# Fitting a nanobody to a helical site on ref(2)P-like protein

A helix that displays greasy and charged side chains close together poses a chemical problem: a binder must cover the nonpolar surface without stranding polar groups away from water. This site on protein ref(2)P-like from Anastrepha ludens combines such a helix with neighboring loops.

Target sequence: MTPLKITFANAIRKLNFYIRNRPQDYECLKQQLDYHLFGRRNLPKCELELYWIDQDSDEIYVLNSDDYIVFQYKCGAEGHLFAVPKAVKNEGKET

Starting nanobody: QVQLVESGGGLVQAGGSLRLSCAASGSIYKLVYMGWYRQAPGKQREVVATSLLNGTINYADSVKGRFTISRDNDKNTVDLQMNNLKPEDTADYYCRAMTEDRGGDYYSYWGQGTQVTVSS

All structures and binding outcomes here are computational estimates, and none has been measured. Residues are numbered sequentially along each chain, not by an antibody scheme. Each mutant is built from and compared with the baseline, the best design so far.

## 1. N54S+Y59H+R96S

Predicted affinity is far lower for N54S+Y59H+R96S. In the starting binder, N54 hydrogen-bonds to the backbone of target Y73, and the Y59 backbone bonds to target Q24. Binder R96 forms a salt bridge with target D66, bonds to S65 and rests on I69. The mutant has no reliable pose, so the loss cannot be traced to one mutation.

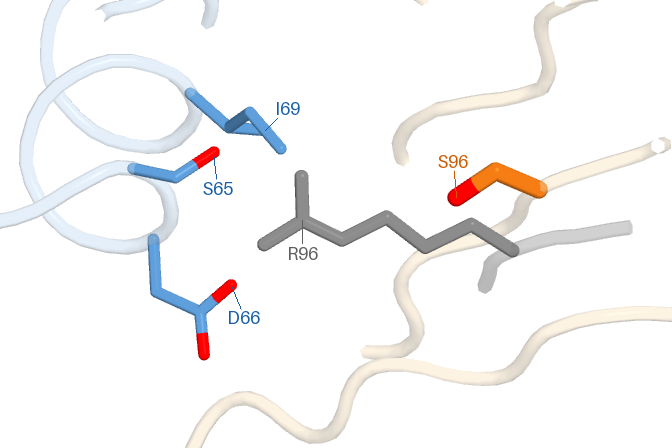
R96S beside target S65, D66 and I69, with the old side chain gray, the new one orange and target residues blue. The close-ups each come from a single predicted structure, whose polar contacts are dashed; a bond that most other predictions lack is treated as absent in the text.

## 2. Y33K

Y33K sharply lowers predicted affinity. The original CDR1 tyrosine lies against target I69, and no dependable binding arrangement emerges with lysine. A flexible, charged side chain is probably a poor cover for this nonpolar spot.

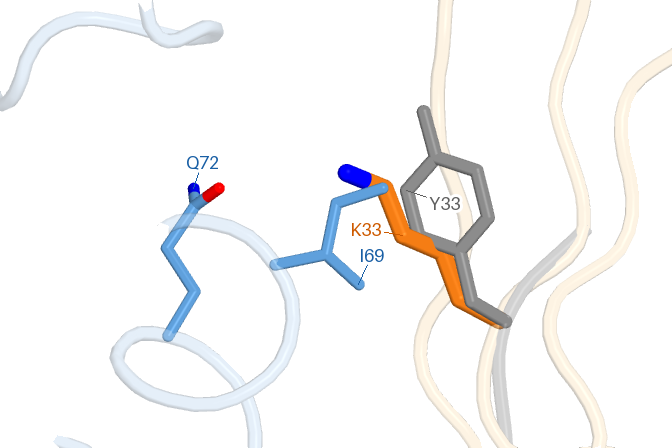
Y33K laid onto the earlier design's pose, near target I69 and Q72.

## 3. L52F

With L52F, predicted affinity is higher, and the mutant becomes the baseline. Leucine at this CDR2 position touches target Q72 and Y73; phenylalanine keeps both and also reaches I69. The broader ring plausibly covers more of the helix face.

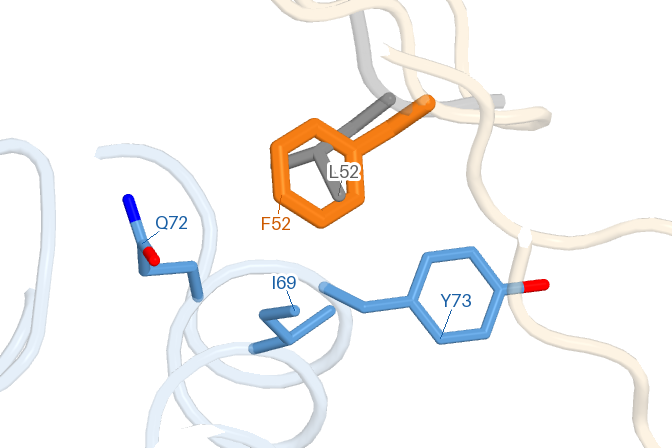
L52F with target I69, Q72 and Y73.

## 4. T50Q

T50Q raises predicted affinity and is carried forward with L52F. Threonine here in CDR2 makes no consistent contact, whereas glutamine hydrogen-bonds to target Q72 and the backbone of target Q24. Its longer reach appears to link helix and loop, outweighing the loss of binder F52's contact with target I69 and of binder A60's backbone bond to target Q24.

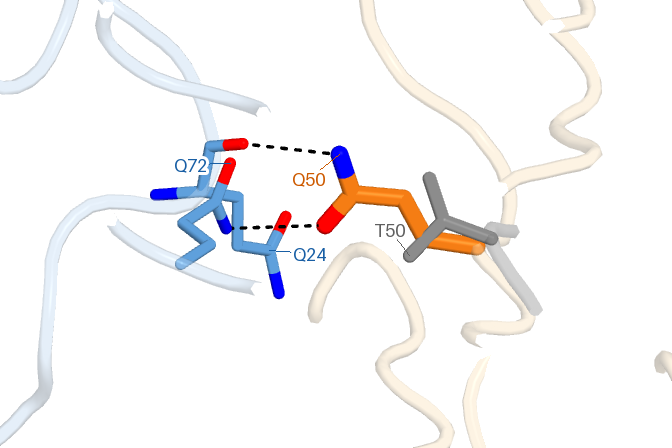
T50Q with target Q24 and Q72.

## 5. V32I+R96N+Y106I

The combination V32I+R96N+Y106I has much lower predicted affinity. In the baseline, V32 touches target Y73, R96 pairs with target D66, and Y106 covers target V70 and Y73. The mutant cannot be placed with confidence. Losing the charge or the ring could matter, but these effects are not separated.

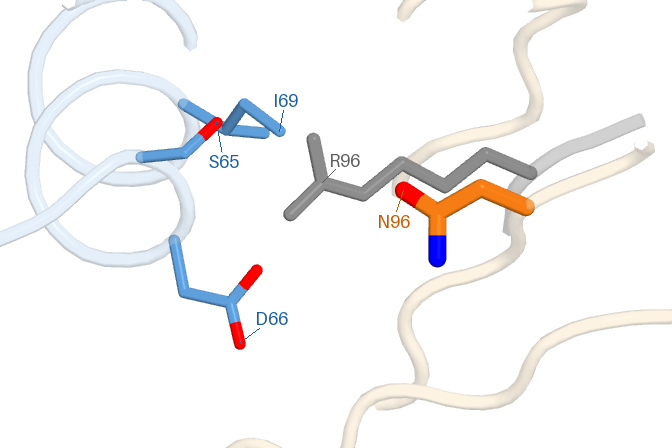
R96N with target S65, D66 and I69.

## 6. N54G+Y59V+Y106F

Predicted affinity is about the same for N54G+Y59V+Y106F, so the baseline stands. Glycine gives up the hold of binder N54 on target Y73, while valine preserves the backbone bond to target Q24. Binder F106 adds target K74 to its contacts with V70 and Y73, and binder N58 settles against target Q24. Gains and losses may cancel.

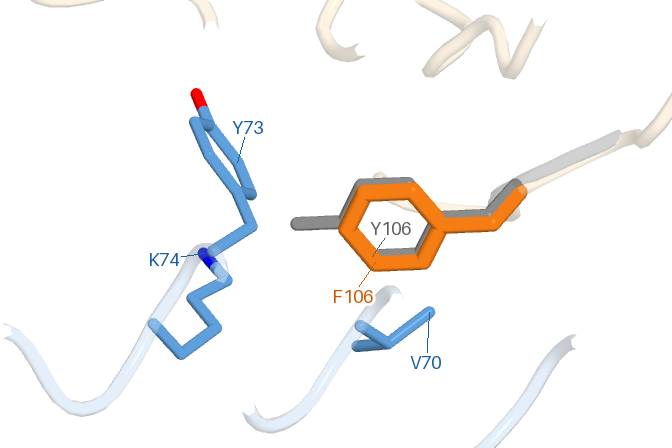
Y106F with target V70, Y73 and K74.

## 7. N58D

N58D leaves predicted affinity essentially unchanged and is not kept. The CDR2 asparagine only grazes target Q24 and Q72. Aspartate sits more firmly against Q24, and binder F52 regains target I69, yet these added contacts bring no evident benefit.

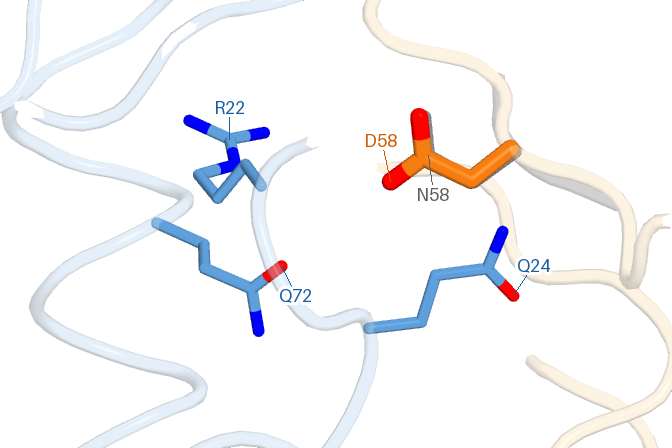
N58D with target R22, Q24 and Q72.

## 8. S108L

Predicted affinity falls steeply with S108L. The CDR3 serine hydrogen-bonds to target D66, which leucine can only press against. Binder M98 gains target Y73, but binder N54 stops packing there, and binder R96 loses target S65 and I69. A bulky hydrocarbon probably deprives the carboxylate of a partner and disturbs the nearby arginine.

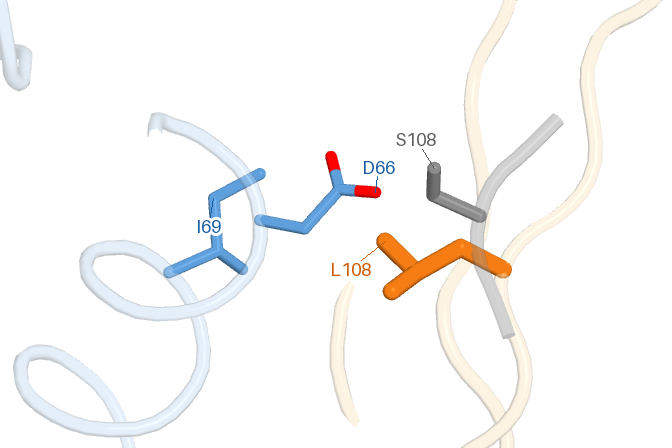
S108L with target D66 and I69.

## 9. Y59Q

Y59Q makes no appreciable difference to predicted affinity, and the baseline is retained. Both residues bond to target Q24 through their own backbone, which likely explains why the side chain can change freely.

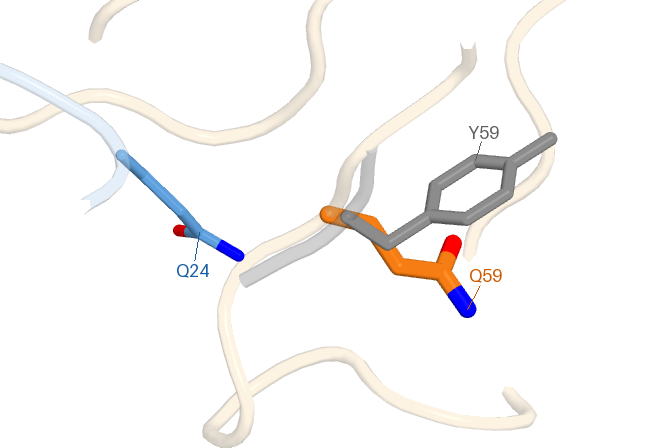
Y59Q with target Q24.

## 10. T56L+Y59A+Y106F

Predicted affinity is higher for T56L+Y59A+Y106F, and all three mutations enter the baseline. In CDR2, L56 reaches target G76 where threonine had no lasting contact, while A59 merely brushes target Q24 in place of the earlier backbone bond. In CDR3, F106 again adds target K74. Binder F52 also recovers target I69, and binder N54 gains a bond to the backbone of target Q72.

Y106F was also present in the neutral sixth mutant, so it is tempting to credit L56. Those mutants differ at positions 54 and 59 too, however, and no single cause is isolated.

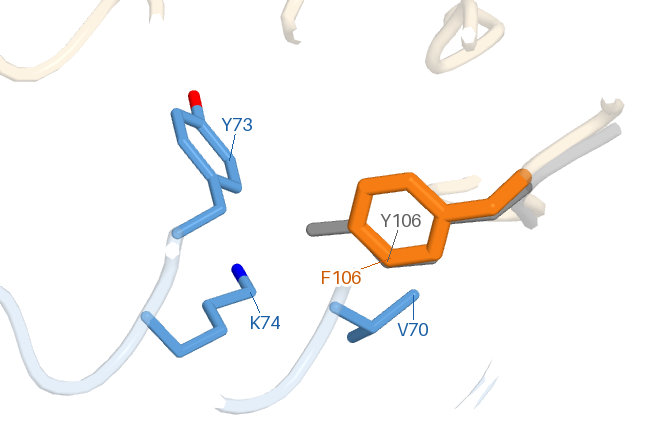
Y106F alongside target V70, Y73 and K74.

## 11. V32Y+N58Q+R96N

V32Y+N58Q+R96N gives far lower predicted affinity. The baseline uses V32 against target Y73, N58 to bond to and lean on target Q24, and R96 against target D66. No trustworthy pose shows what replaces these interactions. Removal of R96 is a recurring suspect, though again it has company.

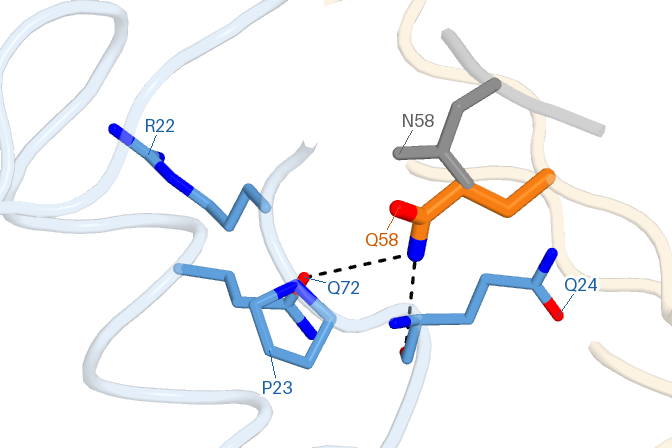
N58Q with target R22, P23, Q24 and Q72.

## 12. R96K

With R96K, predicted affinity holds roughly level, and arginine stays in the baseline. Lysine loses the hydrogen bond to target S65 but keeps the D66 salt bridge and I69 contact. Elsewhere, binder E100 pairs with target K74. A positive charge on a long side chain seems more important than the S65 bond, although the new pairing may compensate.

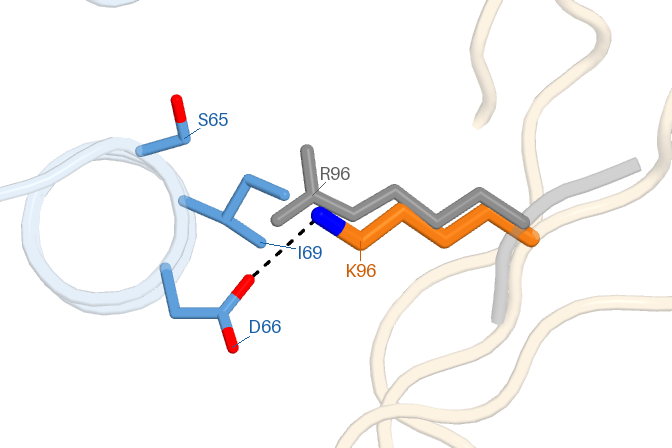
R96K with target S65, D66 and I69.

## 13. N54V

N54V lowers predicted affinity. Valine still touches target Y73 but cannot reproduce the asparagine's hydrogen bonds to the backbone of target Q72 and Y73. Binder L56 also leaves target G76. The amide probably anchors CDR2 at the end of the helix, and a new bond from binder E100 to target Y73 does not make up the difference.

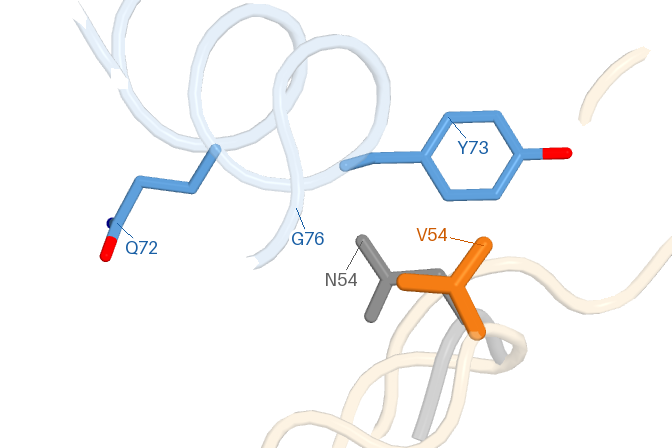
N54V with target Q72, Y73 and G76.

## 14. V32L+A59H+F106Y

Predicted affinity is lower after V32L+A59H+F106Y. Binder L32 retains target Y73, and H59 restores a backbone bond to target Q24. Binder Y106, however, keeps target V70 while losing Y73 and K74. Binder N54 loses its bond to target Q72, and L56 its contact with target G76. Looser packing around the helix end may be responsible, but no mutation can be singled out.

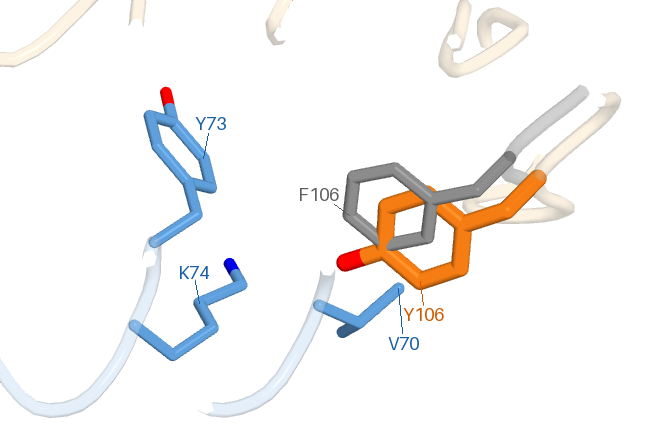
F106Y with target V70, Y73 and K74.

## 15. R96P

R96P results in lower predicted affinity. Proline retains none of the arginine's contacts with target S65, D66 or I69. Together with the tolerated lysine, this suggests that a long cation is useful, although proline may also strain the backbone. The drop is smaller than in the triple mutants lacking R96, so their other mutations may have contributed.

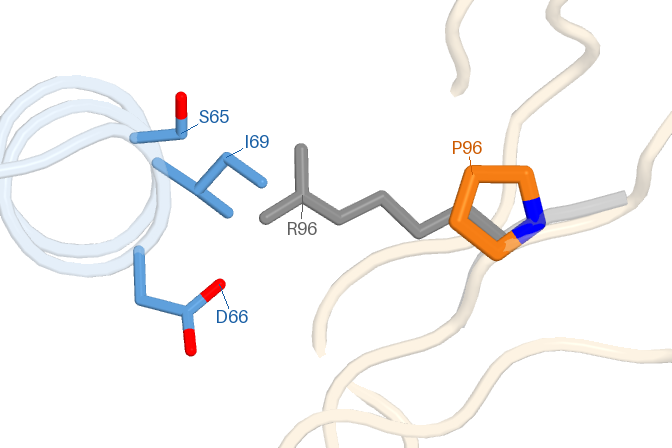
R96P with target S65, D66 and I69.

## 16. F106W

For F106W, predicted affinity is much lower. Tryptophan still meets target V70 and Y73 but loses K74. Other contacts also disappear: binder M98 with target V70, binder L56 with target G76, and the bond from binder N54 to target Q72. The larger ring probably pushes the surrounding interface out of place.

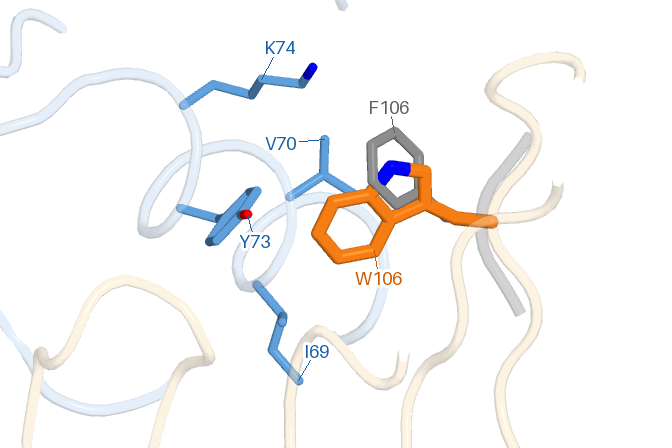
F106W with target I69, V70, Y73 and K74.

## 17. Y33W

Y33W brings predicted affinity down. Either ring touches target I69, but with tryptophan present, binder R96 no longer does. The extra bulk may interfere with the arginine's approach.

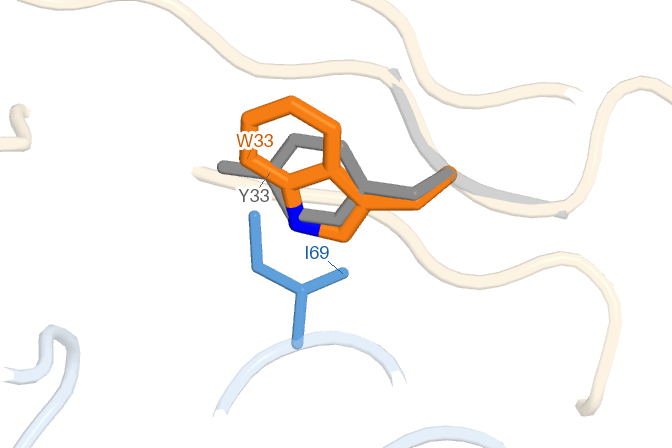
Y33W with target I69.

## 18. Y33L

Predicted affinity is far lower with Y33L. Leucine maintains contact with target I69; binder Q50 loses its bond to the backbone of target Q24, while binder N58 gains one to target Q72. These shifts do not readily explain so large a drop. Taken with lysine and tryptophan, the result suggests a preference for an aromatic ring of tyrosine's size.

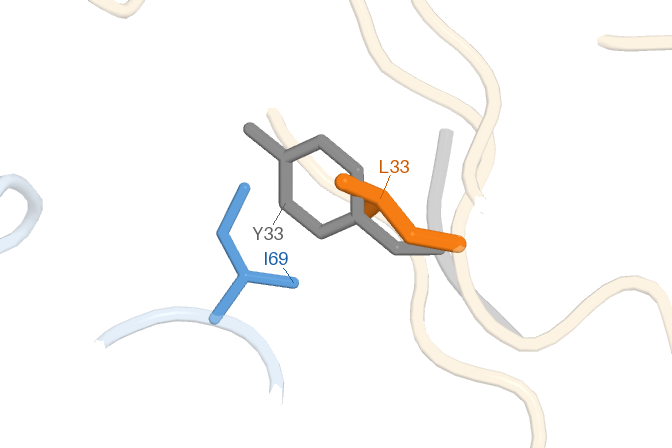
Y33L with target I69.

## What the target asks of a binder

The best design is mutant 10, which carries T50Q+L52F+T56L+Y59A+Y106F. Its predicted affinity is far higher than that of the starting nanobody, and its interface is modelled with confidence.

Final sequence: QVQLVESGGGLVQAGGSLRLSCAASGSIYKLVYMGWYRQAPGKQREVVAQSFLNGLINAADSVKGRFTISRDNDKNTVDLQMNNLKPEDTADYYCRAMTEDRGGDFYSYWGQGTQVTVSS

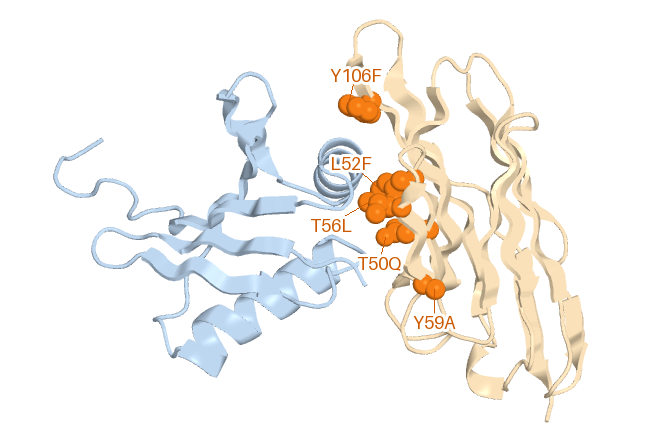
The final complex, with the target pale blue, the binder pale orange and side chains that differ from the start as orange spheres.

The predictions favor a closely fitted nonpolar cover for target I69, V70 and Y73, supplied by binder V32, Y33, F52, M98 and F106. Ring size matters: phenylalanine improves on leucine at 52, but tryptophan is disfavored at 33 and 106, as are leucine and lysine at 33.

Around that cover, the predictions favor matched polar partners. Target D66 is best served by arginine or lysine at binder position 96 and the small hydroxyl of S108; proline at 96 and leucine at 108 are to be avoided. Binder Q50 and N54 offer amides to the target's backbone, at Q24 and at Q72 and Y73 respectively, and fare better than threonine at 50 or valine at 54. Binder position 59 appears permissive, while L56 extends the interface to target G76, with a predicted benefit seen only in combination.